Tuning a nanobody against a ChrB C-terminal domain protein

The starting design is a 115-residue nanobody, modelled against a bacterial ChrB C-terminal domain-containing protein, where it sits on a largely acidic patch. Every structure and every effect on binding described here is computed, not measured.

Target sequence: MKWVTRAHVHVDRVACPWLISRFIDAQAEFIFVAEELVLEEIRKEGAIPFDIEDAELGHQEGQCSFISILKKYRIKDPAVWALAEVVNAADTDKMNENPFASGLEAIARGFSLTHPNDFENLEKQFPVYDALYAYFRLNKG

Starting nanobody: EVQLVESGGGLVQAGESLRLSCAASGSTVKDNNAGWYRQPPGKQREGVAAIYVDDTTQYAESVKGRFAISKANAKNTVYLQMNSLRPEDTAVYYCKVSRGHRRYWGQGTQVTVSS

This is the structural model for those sequences.
């Protein structure tokens, strides 16, 4: 399946591709474009939008897109939901709500500076998400 | 408070050019991504062009080669140069400025292209 979101990934737009590729669609192909051009990519490629204003798989009721995807695909893994709390806090500027949130946000910001190409950025950040997931599997599981 | 004011719209003949301006206040163009959308009569609003903080640009296929987005940081203004206009380009044009999850929209300016 093809999936489309805004270019220049940060927090939610790293976490969601990780979630999709690990739990939903092993054959996922990600498309990153200017927000202005997302509708054109949906039309052209049949891509599924995520973390886009007014999309089903976007922010819902003040919660991040990662949570919307978990609900849509009915993922119940407690470690993934623990990670979702980190992602939501980091992505919705609620740093006080989770002790890992400011760290995750800082890492995302750092990789935006060192790896501004979105595919290279994901390649470097996916291991971070794999490690957090493994950590939460040990502690939630 | 962030405000965006579009100008430069009007009625033109097919094949002519217009330049739209979007003057920003309360935030700086240099620190934000910016873009133009349009809403043709009876249709949904669609994206036209985008310019990022690093000056990278992207265009919808229907306007590529005819339209050019630019910005002047010193004037805190985003521009859309529209060349070789067609009747299909008739729409209300909206400027958008964005950073993170924040979006700011202008009120729109009408562009009408007659044959």
């Amino acid at each position: 399946m093809k999936w489309v979101t805004r270019a220049h990934v940060h927090v939610d737009r790293v976490a969601c591709p990780w979630l999709i590729s690990r739990f939903i669609d092993a054959q996922a192909e990600f498309i990153f474009v200017a927000e202005e051009l997302v509708l054109e990519e949906i039309r052209k490629e049949g891509a599924i939008p995520f973390d886009i204003e007014d999309a089903e798989l976007g922010h819902q009721e003040g919660q991040c897109s990662f949570i919307s995807i978990l609900k849509k695909y009915r993922i119940k893994d407690p470690a993934v939901w623990a990670l979702a709390e980190v992602v939501n806090a980091a992505d919705t500027d609620k740093m006080n709500e989770n002790p890992f949130a400011s760290g995750l946000e800082a890492i995302a910001r750092g990789f935006s500076l060192t790896h501004p190409n979105d595919f290279e950025n994901l390649e470097k950040q996916f291991p971070v998400y794999d490690a957090l997931y493994a950590y939460f599997r040990l502690n939630k599981g | 408070e962030v405000q965006l004011v579009e100008s430069g719209g009007g009625l033109v003949q097919a094949g002519e050019s217009l330049r739209l301006s979007c003057a920003a206040s309360g935030s700086t163009v240099k620190d934000n991504n910016a873009g133009w959308y349009r809403q043709p009569p009876g249709k949904q609003r669609e994206g036209v062009a985008a310019i990022y903080v690093d000056d990278t640009t992207q265009y919808a296929e229907s306007v590529k080669g005819r339209f050019a987005i630019s910005k002047a940081n010193a004037k805190n203004t985003v521009y859309l140069q529209m060349n070789s206009l067609r009747p299909e380009d008739t729409a209300v044009y909206y400027c958008k400025v964005s950073r993170g999850h924040r979006r700011y929209w202008g009120q729109g300016t009408q562009v009408t292209v007659s044959s």

Numbering runs sequentially along each chain, without an antibody scheme. In the binder's CDR2 loop, Ala50 rests on target Glu36, Tyr52 on target His8 and Ala34, and Gln58 on target Ala34 and Leu37. In CDR3, Lys96 forms salt bridges with target Glu35 and Glu36, Arg103 pairs with target Glu35, and His101 reaches target His59 and Asp91. Framework residues Tyr37 and Glu61 meet target Glu36 and Glu40, respectively. All swaps are in the binder.

1. Do p.Gly35Asn and p.Arg103Trp together strengthen or weaken the complex? They are predicted to weaken it greatly. Binder Gly35 originally grazes target Glu36, while Arg103 pairs with target Glu35 near the like-charged Arg6. The variant cannot be placed reliably. Crowding or the lost positive charge could be responsible, but the effects cannot be separated.

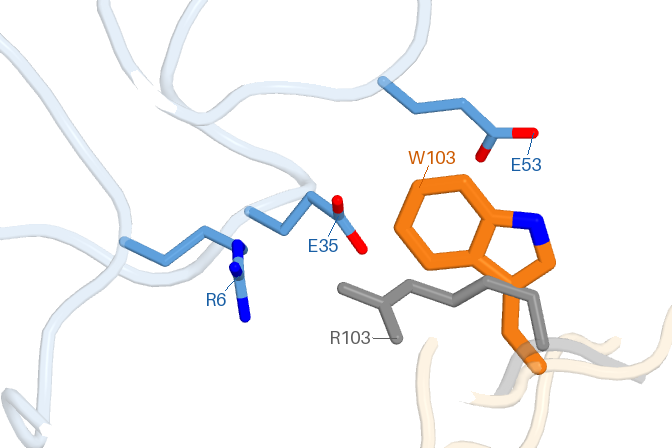
The p.Arg103Trp swap, overlaid on the earlier pose, with the old side chain gray, the new one orange, and target Arg6, Glu35 and Glu53 blue. The close-ups each come from a single predicted structure, whose polar contacts are dashed; a bond that most other predictions lack is treated as absent in the text.

2. Does the variant with p.Tyr52Phe and p.Ser98Ile bind less or more avidly than the best design so far? Far more avidly, by prediction, and both swaps are kept. Phe52 gives up tyrosine's hydrogen bond to the target Ala34 backbone but lies against target Ala7 as well as His8 and Ala34. Ile98 leans on target Arg6 and Glu35, where serine had no lasting contact. Among other shifts, binder Lys96 trades target Glu36 for Glu53, and binder Gly100 gains a backbone hydrogen bond to target Arg6. Better nonpolar packing is a plausible cause, though neither swap can claim it alone.

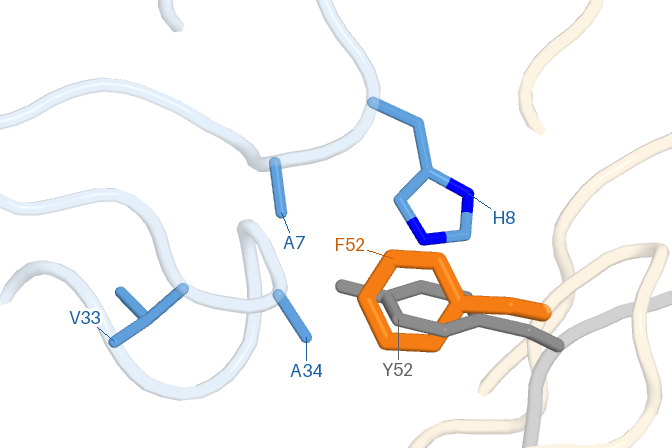
The p.Tyr52Phe swap beside target Ala7, His8, Val33 and Ala34.

3. What do p.Phe52Ser and p.Lys96Ile do to the interaction? They loosen the modelled interaction drastically, leaving no dependable pose. Serine lacks the ring that covers target Ala7, His8 and Ala34, and isoleucine cannot form lysine's salt bridges to target Glu35 and Glu53. Either loss might be enough.

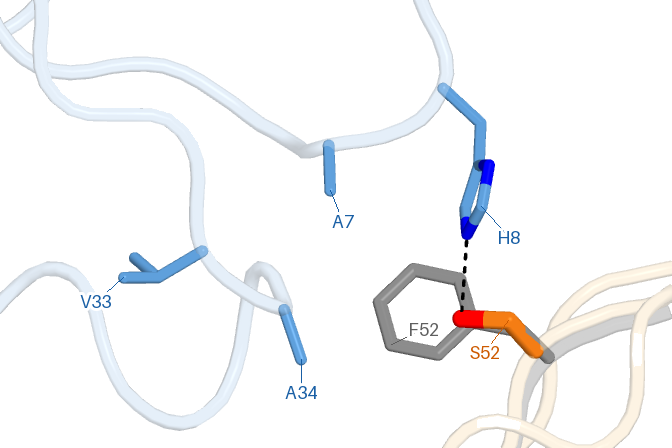
The p.Phe52Ser swap beside target Ala7, His8, Val33 and Ala34.

4. What happens to binding with p.Phe52Arg and p.Arg103Ser? It is expected to fall steeply, and no clear binding mode emerges. A flexible, charged chain replaces the ring on target Ala7, His8 and Ala34, while serine cannot supply Arg103's salt bridge to target Glu35. Both changes may contribute.

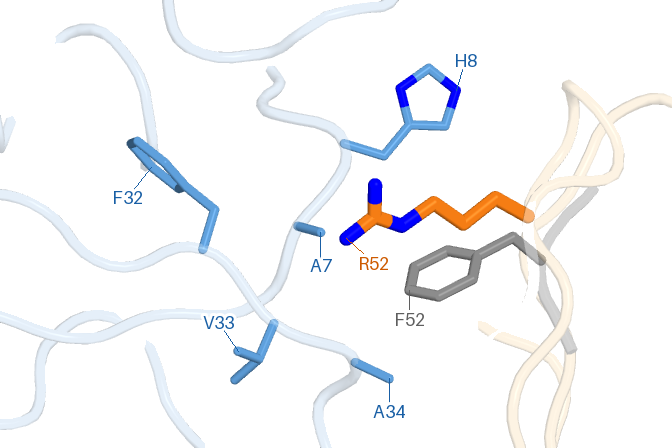
The p.Phe52Arg swap with target Ala7, His8, Phe32, Val33 and Ala34.

5. Is p.Ala50Leu a help, a hindrance, or neither for binding? A major hindrance, in the prediction. Alanine's methyl group fits against target Glu36, whereas with leucine the nanobody finds no convincing seat. There is probably too little room for a larger side chain.

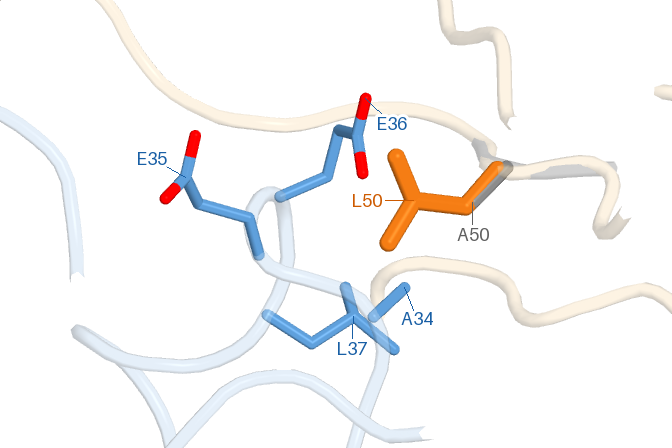
The p.Ala50Leu swap, overlaid on the earlier pose, with target Ala34, Glu35, Glu36 and Leu37.

6. Do p.Ala50Glu and p.Asp54Glu give better affinity than the best design so far? No, predicted affinity is much poorer, and the pose is uncertain. Binder Asp54 only brushes target His8, while Ala50 sits directly on target Glu36. Added bulk and negative charge at position 50 are the likelier culprits, although this pair cannot prove it.

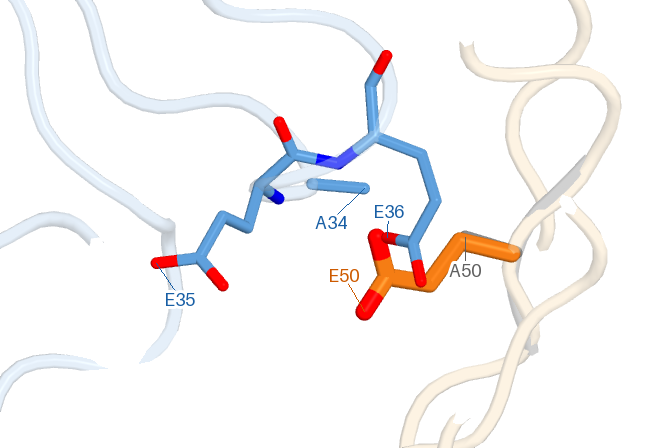
The p.Ala50Glu swap, overlaid on the earlier pose, with target Ala34, Glu35 and Glu36.

7. Does p.Ala34Asn strengthen or weaken the complex? It is predicted to do neither, and alanine stays. The binder's position 34, in CDR1, hardly reaches target Glu36 with either side chain, so the new amide seems to have nothing on the target to engage.

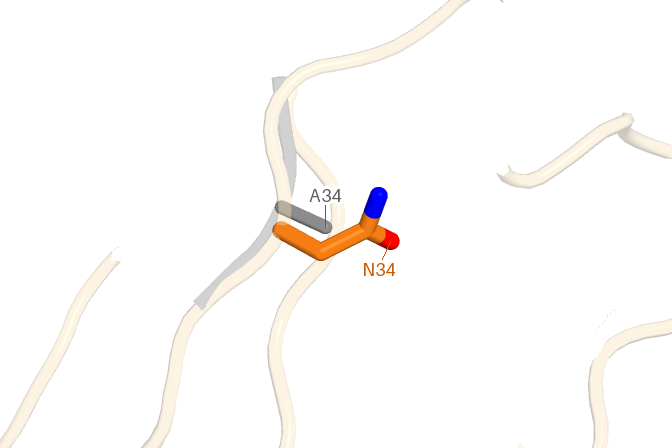
The p.Ala34Asn swap, with no target residue near enough to draw.

8. Does the p.Tyr59Asp variant bind less or more avidly than the best design so far? About equally avidly, as computed, so the swap is not kept. Tyrosine and aspartate both merely skim target Leu37, which may be why such different chemistry matters so little.

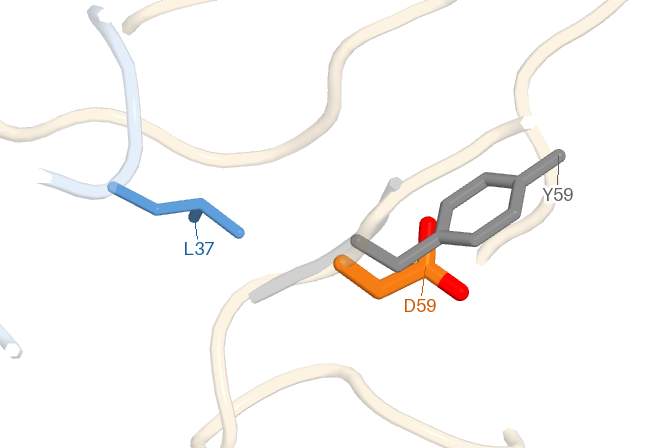
The p.Tyr59Asp swap beside target Leu37.

9. What do p.Ala34Phe and p.Asp54Asn do to the interaction? They loosen it in the model. The swapped positions stay at the fringes of target Glu36 and His8, respectively. Elsewhere, binder Ala50 comes off target Glu36, and binder Lys96 and Trp105 lose their links to target Glu53. New bonds from Lys96 to target Glu36, and from binder His101 to target His59 and Asp91, apparently fail to compensate.

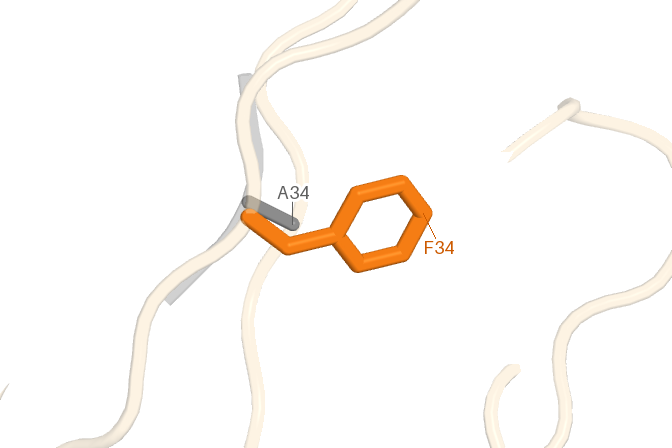
The p.Ala34Phe swap, with no target residue close enough to show.

10. What happens to binding in the p.Gly100Lys variant? It is predicted to go down. Lysine gains a salt bridge with target Asp93, but glycine's backbone hydrogen bond to target Arg6 disappears, as does the bridge from binder Lys96 to target Glu53. Glycine may permit a loop shape worth more than the new charge pair.

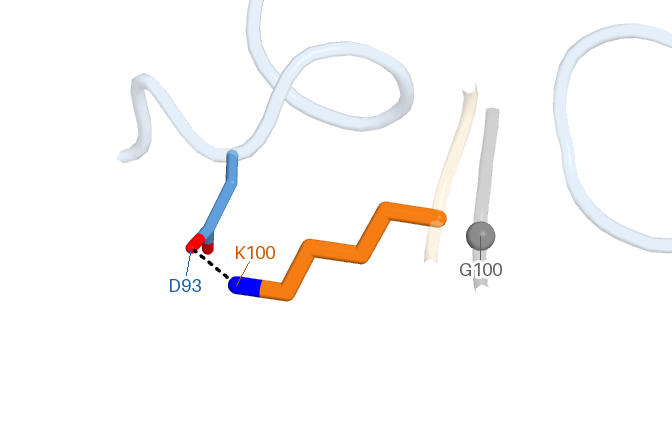
The p.Gly100Lys swap beside target Asp93.

11. What is the verdict on p.Gly35Arg: help, hindrance, or neither? A severe hindrance to predicted binding, with no trustworthy pose. Binder Gly35 lies just within reach of target Glu36, so a positive charge looks attractive, but arginine probably does not fit. The earlier variant carrying asparagine here is consistent with that reading.

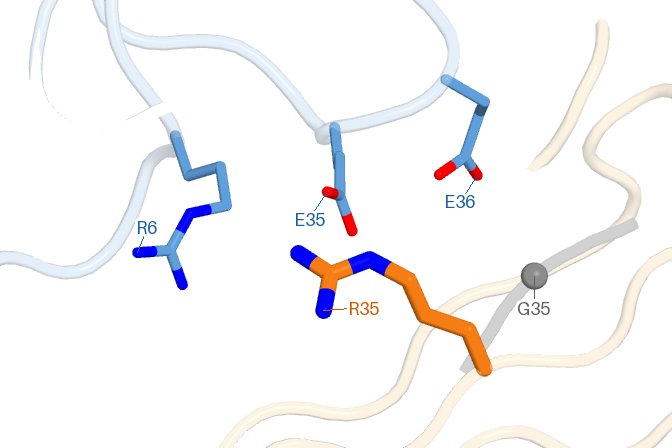
The p.Gly35Arg swap with target Arg6, Glu35 and Glu36.

12. Does p.Phe52His give better affinity than the best design so far? No, computed affinity is poorer. Histidine keeps the contact with target His8 but loses target Ala7 and Ala34. Binder Gln58 also slips off target Val33, and binder Glu61 approaches the like-charged target Glu40. A smaller, more polar ring seems less suited to this alanine-lined surface.

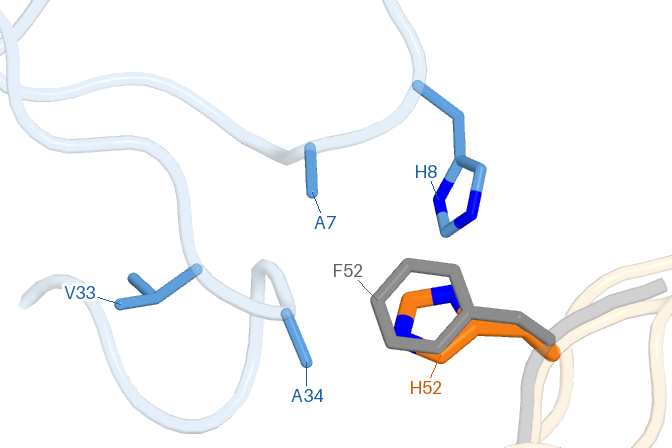
The p.Phe52His swap beside target Ala7, His8, Val33 and Ala34.

13. Do p.Asp54Asn and p.Gln58Glu strengthen or weaken the complex? They weaken the modelled complex sharply and leave its arrangement unresolved. Binder Asp54 is peripheral, but Gln58 lies across target Val33, Ala34 and Leu37 and hydrogen bonds to the backbone of that alanine. Glutamate lacks glutamine's hydrogen bond donor and brings negative charge to an acidic site, making it the stronger suspect, though it is not tested alone.

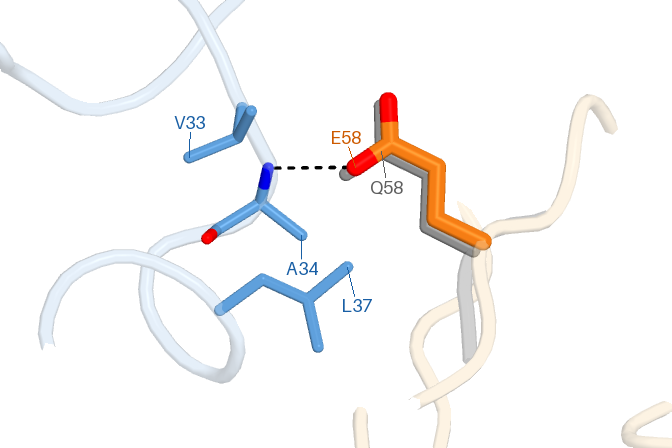
The p.Gln58Glu swap with target Val33, Ala34 and Leu37.

14. Does the p.Asn33Asp variant bind less or more avidly than the best design so far? More avidly, by prediction, and the swap is carried forward. Asparagine has no stable partner on the target, while aspartate forms a salt bridge with target Arg6. The gain plausibly comes from adding a complementary charge with almost no change in size.

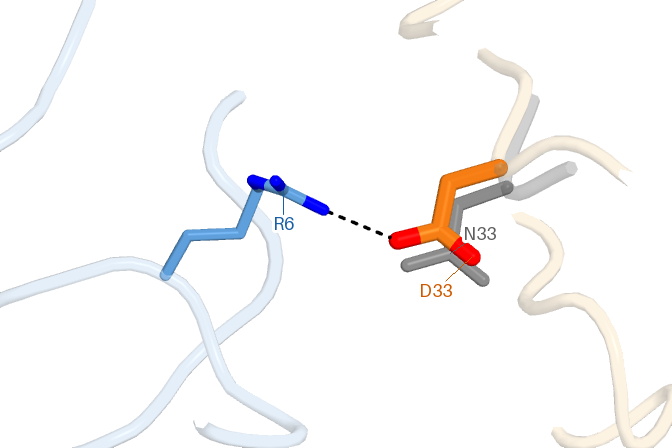
The p.Asn33Asp swap beside target Arg6.

15. What does p.Ala34Phe alone do to the interaction? It is predicted to loosen it. Like alanine, the ring scarcely meets target Glu36, yet the earlier pattern returns: binder Ala50 leaves Glu36, binder Lys96 switches from target Glu53 to Glu36, and binder Trp105 loses its hydrogen bond to Glu53. The bulk seems to act indirectly, by disturbing its neighbours.

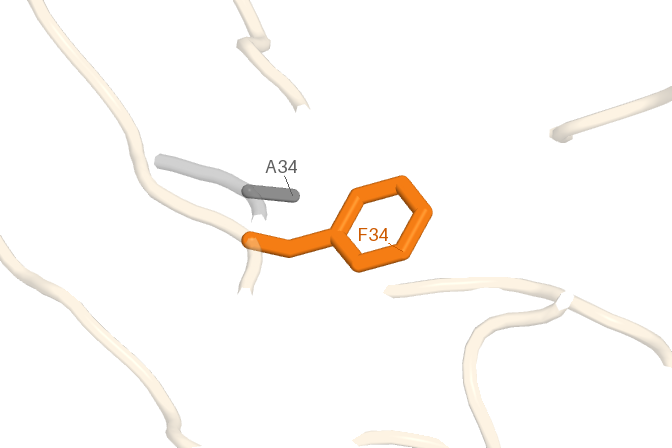
The p.Ala34Phe swap, with no target residue within drawing range.

16. What happens to binding in the p.Arg103Tyr variant? It is expected to drop. Tyrosine rests against target Glu35 and Glu53, hydrogen bonds to the Glu53 backbone, and removes the like charge near target Arg6. Binder Tyr37 also gains a hydrogen bond to the target Glu36 backbone. Arginine's lost salt bridge with Glu35 apparently outweighs all of this.

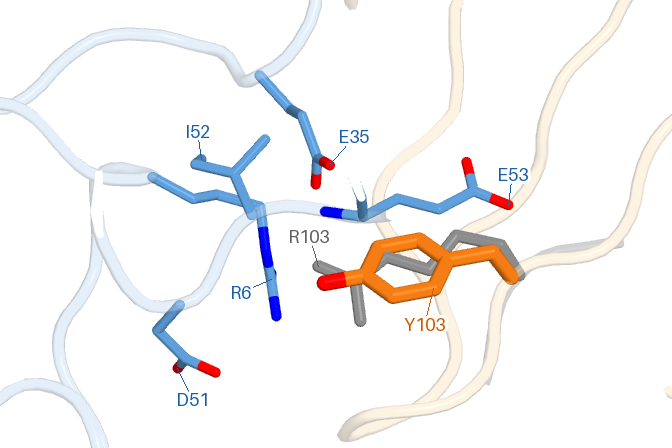
The p.Arg103Tyr swap with target Arg6, Glu35, Asp51, Ile52 and Glu53.

The best design overall carries p.Asn33Asp, p.Tyr52Phe and p.Ser98Ile. Its interface is modelled with confidence, and its predicted binding is far better than the starting design's.

Final nanobody: EVQLVESGGGLVQAGESLRLSCAASGSTVKDNDAGWYRQPPGKQREGVAAIFVDDTTQYAESVKGRFAISKANAKNTVYLQMNSLRPEDTAVYYCKVIRGHRRYWGQGTQVTVSS

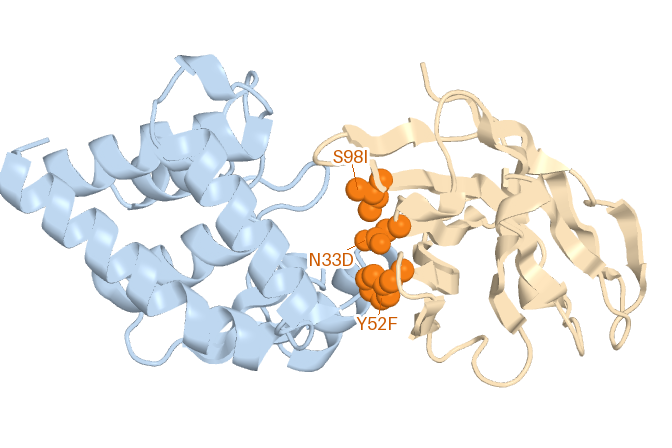
The whole final complex, with the target pale blue, the binder pale orange, and side chains that differ from the start as orange spheres.

So what does this target want? The predictions favor charges matched locally: binder Lys96 and Arg103 facing target Glu35 and Glu53, and binder Asp33 facing target Arg6. They also favor hydrophobic packing, from Phe52 on target Ala7, His8 and Ala34 together with Ile98 on target Arg6 and Glu35. A neutral Gln58 suits the target backbone at Ala34, while binder Tyr37, Glu61, His101 and Trp105 complete the interface but remain untested.

The predictions also favor keeping binder positions 34, 35 and 50 small and retaining Gly100. They argue against a smaller polar ring at binder position 52, against losing the positive charge at 103 and, less certainly, against acids at 50 or 58. A new contact is a poor bargain in these models when it costs a salt bridge to target Glu35 or Glu53.